Tuning a minibinder against DctP

The target is DctP, the substrate-binding protein of a TRAP transporter from Pseudomonadota. The sequence used may represent one domain of the protein.

Target sequence: MKIKAMHGTRLAVSLGLVLGLSQAATAADTITLRVADSFPTGHYIPDALTKPFMEEVERKTNNAVKFEYYPGQQLGKAKDMLSLTLSGVADIAYIAPSFVSDKMPLAAVAELPGNFTTSCEGTNAYWKLAQEGGILDEKEFKPLGIHVLFTLVLPPYQVFLGHGELKDIASLQGMKIRTSGGAKDIAARKLGAVSIQMATPEVHEALSRGTIDGMLFPYSSIISYDLQNMVKYSTVGENFGSFIVNYAISEKRWKALSPEIQKAMTEVGNAMTAKACEVSQERESSDMKKIEAAGDKLVTLSDADKKTVHELMGTVGAEWAQELDKRGKAGTEVLNAYKEALK

Starting binder sequence: SEIEAYMARFDTPEELAAALREKLEALQAENEQRAANGDDPASVRAKQNRIFNFELALDKLEEMIADGADPEDIEDLESITVYNYFRALQ

Co-folded model of the target and the binder:
């Protein structure tokens, strides 16, 4: 805001130039957006997605937009990112729907198990629903007062065990399996596991103490959370769910930006969304090799177990949708839109 | 939690915000004295950044209270502001 009072001296021929050029409110010509993030130091997503987004927007707008980046929960905890954004403490934040599932239950549709085999398949289908004018934007994000700028749907989640042996899918019965909640909780229960909901940073200590036997997780997050020496068995080629990384701006802040800046940020956001899922899938493959080399046994389920898993995971979406329909939310409508978007 | 315990000490959002404003002013004065005393410049800057984040959250909290925002939204921002106060103490 503000502007400091200007100041008036504009020109002298020897010491004065044309005086009309020195309006001191040049800060009013540059928009600074605060970006709140909660990924730990060294996580690949800020480097592959968030920082390239900021750099390209700065370049494309000739620095008319600049960013102040607040990593590592510096402005608030991961669970508070929606409130940080709506209050204006942050302009843009990493807002995970599963961390605010009471406010964003419909967005969890892209976390449902069994629907895709690559991060890009999941991300592209989700983005059709989540971008401006999509069903998730209209039914959930806009009513909450946010606009999603770019996103990533993580590679399909696998089962990881740090305790016990993963001989077959029946091995999971009675095991304490960490989930991030929501649809993954349903998935774990359908496998006969005891679902233990906790935030990702809590997983290391819980696994170390034996409070959980394992978790639903992607390979690309194991090393980032220092779990590579604790996991012993993991599935390969399954889809027990996923996780959505949204970066969103408040709708109020978004509407105050010029059409030119909105266009630039939208184009960069679309480009980063398209690119980041490839990086995420590559990290999944690379980290799988590193984790296997560290002693993890990769388990390919038998054809019989794959059939069982496919059937059980295929029931999760309907249960998820029915639970939301009972709450007066558009669960079935959003599920159908998502399945169509996957085609 | 420690944040909830701190918030529970106050009967109204206005009382909490006023108390936090006094804490902010004290932290600002203390860090200014550290700079004048020649304390390590990197340490002074790191503390100043955390104090700025606390001030930012408190400014928005005061704005929400003055605007009569939804009590649930105010409570969420109270929690965020106390979090930033605790970080500024470090």
């Amino acid at each position: 805001m503000k502007i400091k009072a200007m100041h008036g001296t504009r020109l002298a021929v020897s010491l004065g130039l044309v005086l009309g050029l020195s309006q001191a409110a040049t800060a009013a010509d540059t928009i600074t957006l605060r970006v709140a993030d909660s990924f730990p130091t060294g996580h690949y997503i800020p480097d592959a997605l968030t920082k390239p987004f900021m750099e390209e927007v700065e370049r494309k707008t000739n620095n008319a937009v600049k960013f102040e980046y607040y990593p590592g929960q510096q402005l608030g905890k991961a669970k508070d990112m929606l409130s940080l954004t709506l209050s204006g403490v942050a302009d843009i934040a990493y807002i995970a729907p599963s961390f605010v599932s009471d406010k964003m239950p419909l967005a969890a549709v892209a976390e449902l198990p069994g629907n895709f085999t690559t991060s890009c398949e999941g991300t592209n289908a989700y983005w059709k629903l989540a971008q401006e004018g999509g069903i998730l934007d209209e039914k959930e994000f806009k009513p909450l007062g946010i606009h999603v700028l770019f996103t990533l749907v993580l590679p399909p989640y696998q089962v990881f065990l740090g305790h016990g042996e993963l001989k077959d899918i029946a091995s999971l019965q009675g095991m304490k399996i960490r989930t991030s909640g929501g649809a993954k909780d349903i998935a774990a229960r359908k496998l006969g596991a005891v679902s233990i909901q906790m935030a990702t940073p809590e997983v290391h200590e819980a696994l170390s103490r034996g409070t959980i036997d394992g978790m639903l997780f992607p390979y690309s997050s194991i090393i980032s959370y220092d779990l590579q020496n604790m996991v012993k068995y993991s599935t390969v080629g399954e889809n027990f769910g996923s996780f959505i990384v949204n970066y969103a701006i408040s709708e109020k802040r978004w509407k105050a930006l010029s059409p030119e800046i909105q266009k630039a940020m939208t184009e960069v956001g679309n480009a980063m969304t398209a690119k980041a899922c490839e990086v995420s899938q590559e990290r999944e493959s690379s980290d799988m090799k590193k984790i296997e080399a560290a002693g993890d046994k990769l388990v390919t389920l038998s054809d019989a177990d794959k059939k069982t898993v496919h059937e059980l995971m295929g029931t999760v979406g309907a249960e998820w949708a029915q639970e939301l329909d009972k709450r007066g939310k558009a669960g079935t409508e959003v599920l159908n839109a998502y399945k169509e978007a996957l085609k | 939690s420690e944040i909830e315990a701190y918030m529970a000490r106050f009967d109204t959002p206005e009382e909490l915000a006023a108390a936090l404003r006094e804490k902010l002013e004290a932290l600002q004065a203390e860090n200014e004295q550290r700079a004048a005393n020649g304390d390590d410049p990197a340490s002074v800057r790191a503390k100043q950044n955390r104090i700025f984040n606390f001030e930012l959250a408190l400014d928005k909290l005061e704005e929400m209270i003055a605007d009569g925002a939804d009590p649930e939204d105010i409570e969420d921002l109270e929690s965020i502001t106390v979090y930033n106060y605790f970080r500024a103490l470090q």

The site on the target includes a loop from Q73 to K77, the helical residues D80, S83, L84 and S87, and the loop residues G88 and V89. The strand residues R34 and Y70 and the helical K103 complete it. The binder is a 90-residue minibinder that meets this surface with its third and fourth helices. All structures here are computed rather than measured, so every effect on binding is a prediction.

What does M64Q do, given that the binder's M64, in helix 3, rests against target S87?

Result: The mutant comes out far behind the starting design in the prediction, and it cannot be placed reliably on the target. Glutamine is about as long as methionine but much more polar, which suggests that nonpolar character matters here.

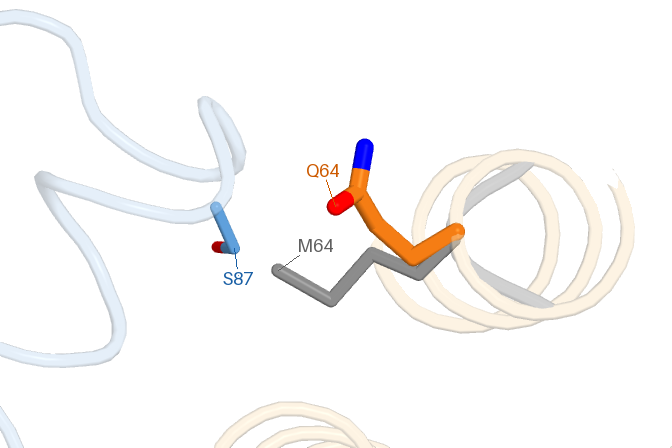
M64Q overlaid on the earlier pose near target S87, with the old side chain gray, the new one orange and target residues blue. These views use one predicted model apiece and draw its polar contacts as dashes; the text goes by what most predictions agree on, which may be fewer bonds.

The binder's L77, in helix 4, also lies against target S87. How does L77I fare?

Result: The prediction puts it far behind, with no dependable binding arrangement. Isoleucine has the same volume as leucine but branches next to the backbone, so the likely cost is a changed shape or a poorer fit in the helix.

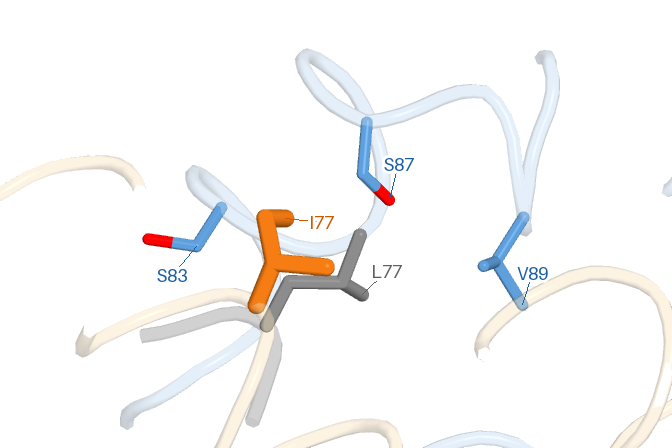
L77I with target S83, S87 and V89.

In helix 4, the binder's N84 makes a hydrogen bond to the backbone of target L75. What follows from N84K?

Result: This mutant falls far behind in the prediction, and its position on the target is uncertain. A short amide can meet a backbone group at a well-defined distance and angle, which the long, charged lysine probably cannot reproduce.

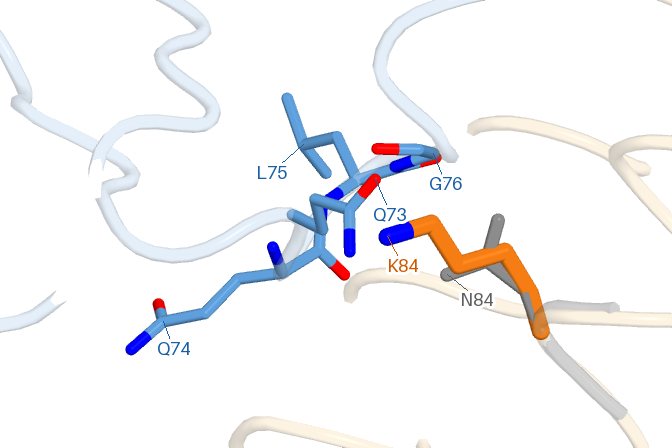
N84K overlaid on the earlier pose, with target Q73, Q74, L75 and G76.

What if the binder's methionine beside target S87 becomes aspartate, in M64D?

Result: It comes out far behind in the prediction, without a credible docked structure. Aspartate is short, charged and a weak helix former. Both polar replacements fare badly, so methionine may supply useful nonpolar packing, either against the target or within the binder.

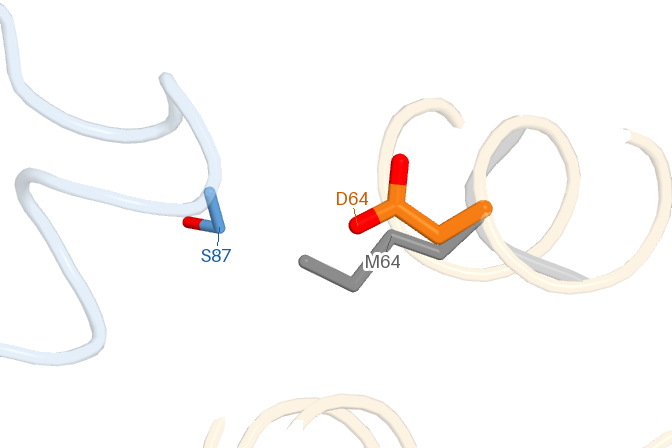
M64D overlaid on the earlier pose, with target S87.

The binder's Y83, in helix 4, lies along target L75, G76 and K77 and hydrogen-bonds to the backbone of target Q73. What is the effect of Y83Q?

Result: The mutant lands far behind in the prediction, and no trustworthy complex emerges. Glutamine can form hydrogen bonds, but it probably lacks the reach and the broad, flat surface with which tyrosine covers this loop.

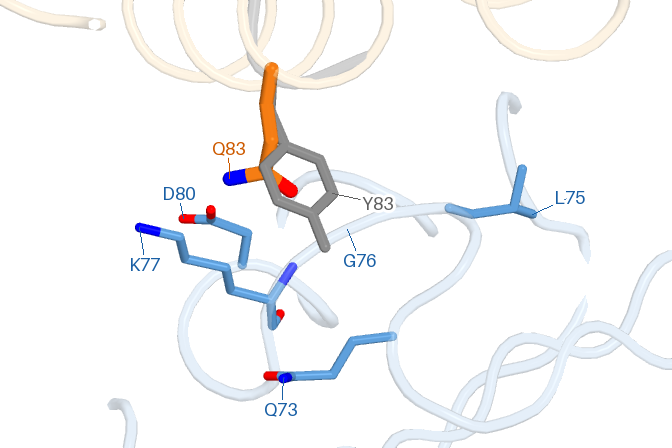
Y83Q overlaid on the earlier pose, with target Q73, L75, G76, K77 and D80.

From helix 4, the binder's I80 nestles against D80, S83 and L84 on a target helix. Where does I80T leave the design?

Result: It is left far behind in the prediction, with no settled placement. Threonine keeps the branching of isoleucine but is smaller and carries a hydroxyl. It likely gives up nonpolar contact while putting a polar group where water has little access.

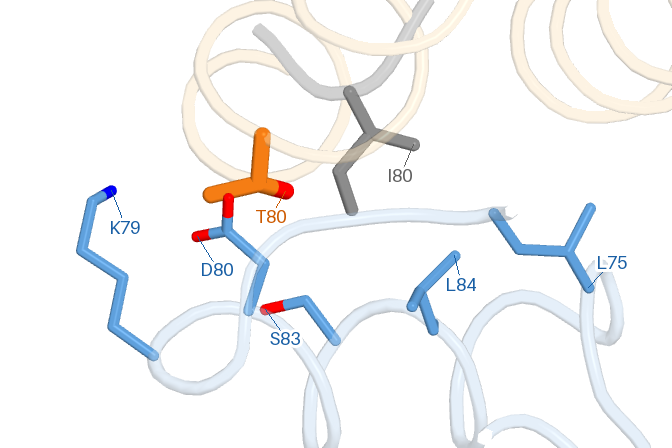
I80T overlaid on the earlier pose, with target L75, K79, D80, S83 and L84.

The binder's N53, in helix 3, sits against target Y70 and L75. How does N53D compare?

Result: In the prediction it comes out far behind, and its contacts cannot be assigned with confidence. The shape hardly changes, so the probable trouble is a negative charge beside an aromatic ring and a leucine, neither of which can balance it.

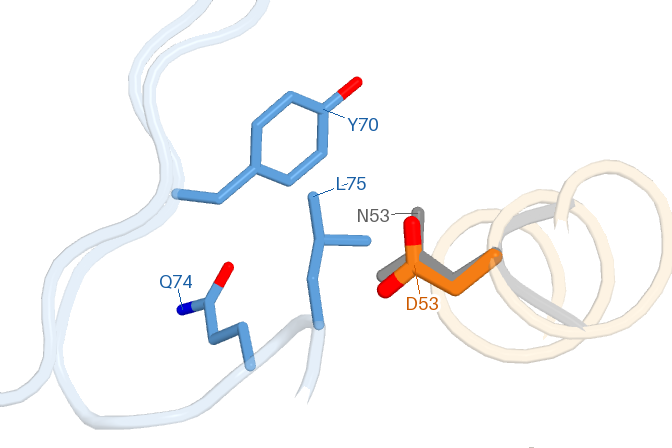
N53D overlaid on the earlier pose, with target Y70, Q74 and L75.

What happens with Y83A, at the binder tyrosine that bonds to the target's Q73 backbone and covers its L75, G76 and K77?

Result: The prediction places this mutant far behind and finds no reliable way to dock it. Alanine offers neither the ring nor the hydroxyl. Together with Y83Q, this points to tyrosine as an anchor on the target loop.

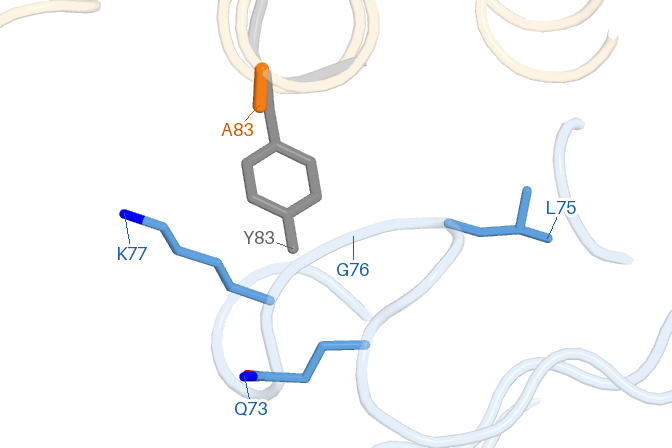
Y83A overlaid on the earlier pose, with target Q73, L75, G76 and K77.

The substitution I80V changes the binder isoleucine that touches target D80, S83 and L84. How does valine do there?

Result: It comes out behind in the prediction, though by less than threonine did. The binder's V80 still meets target D80 and L84 but loses its contact with S83. The order of isoleucine, valine and threonine suggests that both size and nonpolar character count at this position.

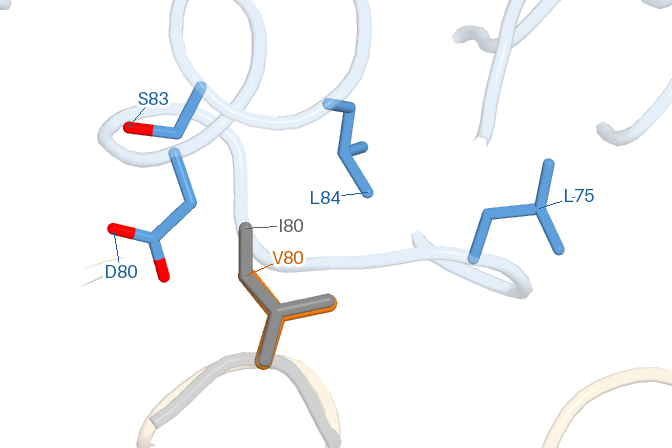
I80V with target L75, D80, S83 and L84.

The binder's K60, in helix 3, leans on the target loop at G88 and V89. What comes of K60L?

Result: The mutant falls behind in the prediction. The binder adopts a different pose, in which its L60 touches target L86 and S87. Leucine may favor a different patch from the one that lysine's long, flexible chain reaches, so a more hydrophobic residue need not improve an interface.

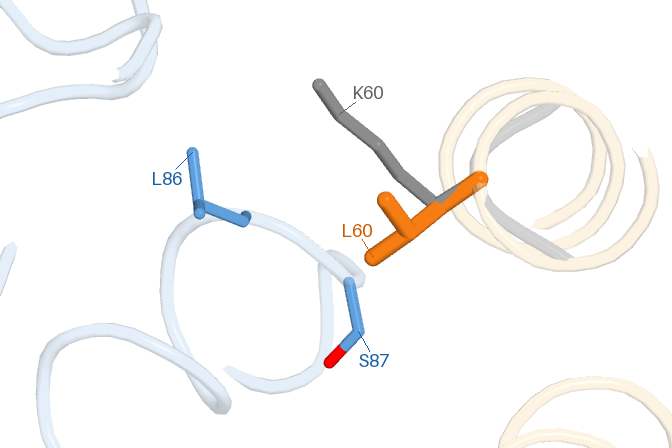
K60L with target L86 and S87, the earlier binder overlaid on the mutant's pose.

How does the design respond to L77Y, which replaces the binder leucine lying against target S87?

Result: It comes out far behind in the prediction, with no convincing bound structure. The tyrosine ring may be too bulky for the space. Since isoleucine also fares badly, the position seems to depend on leucine's particular shape.

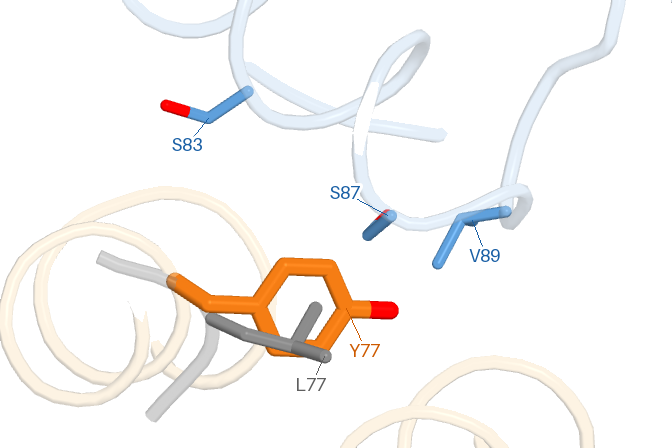
L77Y overlaid on the earlier pose, with target S83, S87 and V89.

The binder's F52, in helix 3, only grazes target Y70. What does F52H bring?

Result: The mutant comes out ahead in the prediction and becomes the best design so far, so F52H is carried forward. The binder's H52 likewise makes only faint contact with target Y70. Elsewhere, binder E72 gains a salt bridge to target K103, and binder L56 loses its contact with target V89. A smaller, more polar ring may suit this lightly engaged position, but the local contacts do not explain the gain.

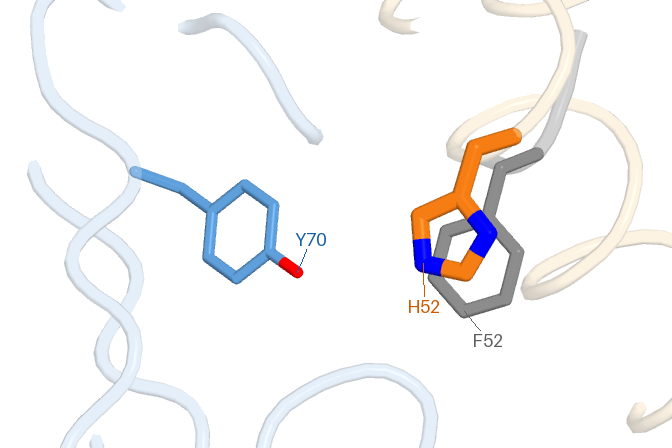
F52H with target Y70.

With H52 in place, what does Y83R do at the binder tyrosine that hydrogen-bonds to the target's Q73 backbone and rests on its L75, G76 and K77?

Result: The prediction has it far behind the best design so far, with its placement unresolved. Arginine has length and hydrogen-bond donors, but it is flexible and would bring a positive charge near target K77. Glutamine, alanine and arginine all lack the aromatic ring and its hydroxyl, which is the simplest inference for their shared outcome.

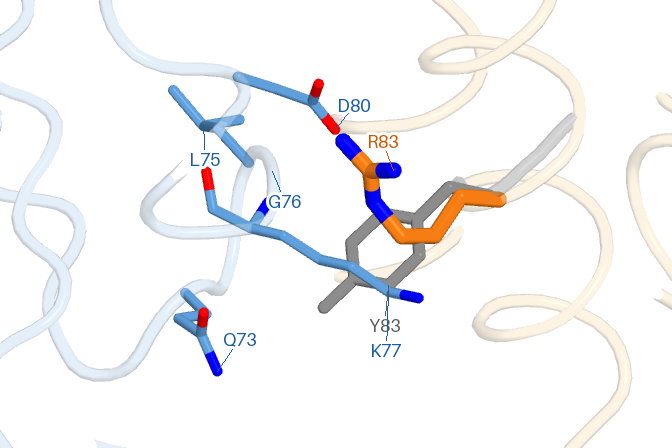
Y83R overlaid on the earlier pose, with target Q73, L75, G76, K77 and D80.

In the same H52 design, binder N53 rests against target Y70 and L75. How does N53S turn out?

Result: This mutant comes out ahead in the prediction, and the substitution is kept. The binder's S53 only brushes target Y70, Q74 and L75, and the salt bridge between binder E72 and target K103 disappears. Lighter contact does not itself explain the gain. One possibility is that a small, neutral residue lets the helix settle more comfortably, without the charge that aspartate introduced.

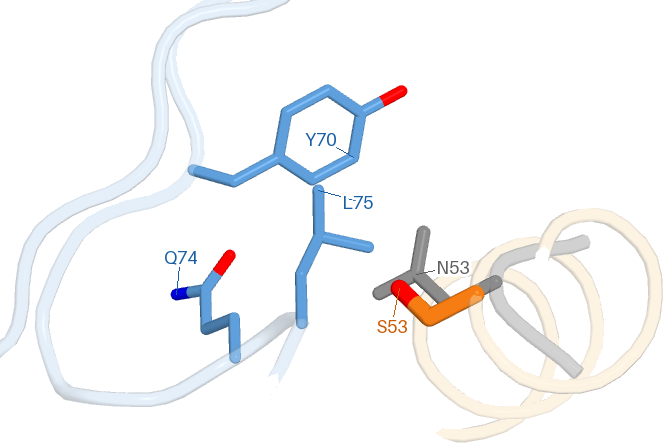
N53S with target Y70, Q74 and L75.

The best design overall carries F52H and N53S. It comes out far ahead of the starting design in the prediction, with a confidently modelled interface.

Final binder sequence: SEIEAYMARFDTPEELAAALREKLEALQAENEQRAANGDDPASVRAKQNRIHSFELALDKLEEMIADGADPEDIEDLESITVYNYFRALQ

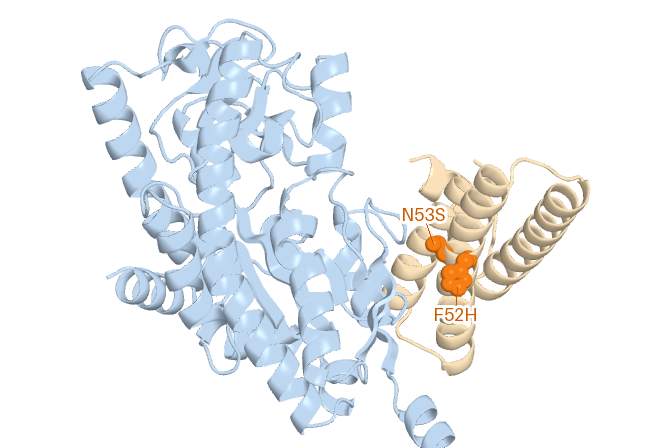
The whole final complex, with the target pale blue, the binder pale orange and the side chains changed by F52H and N53S as orange spheres.

The predictions favor a binder whose helix 4 fits closely against the target's loop and neighboring helix. Binder position 83 calls for tyrosine, covering target G76 and K77 and bonding to the Q73 backbone. Position 84 favors asparagine over lysine for its bond to the target's L75 backbone. Binder I80 supplies a full-sized nonpolar side chain against target D80, S83 and L84, while binder L77 fits against target S87. Binder D76 also hydrogen-bonds to target S83, although no mutant tests it.

On the binder's helix 3, the predictions favor a small, neutral serine at 53 and histidine at 52, which hydrogen-bonds to target Y70 in the final model. The untested binder L56 rests on target R34 and Y70. Lysine at 60 lies against target G88 and V89 and did better than leucine, though it ends up near the like charge of target R34. Methionine is preferred at 64, even though its contact with target S87 is not among those of the final interface.

The changes to avoid in the binder, according to the predictions, are polar replacements at 64, a smaller or polar residue at 80, different branching or added bulk at 77, a negative charge at 53, leucine at 60, and the loss of the side chains at 83 and 84 that engage the backbone of the target loop.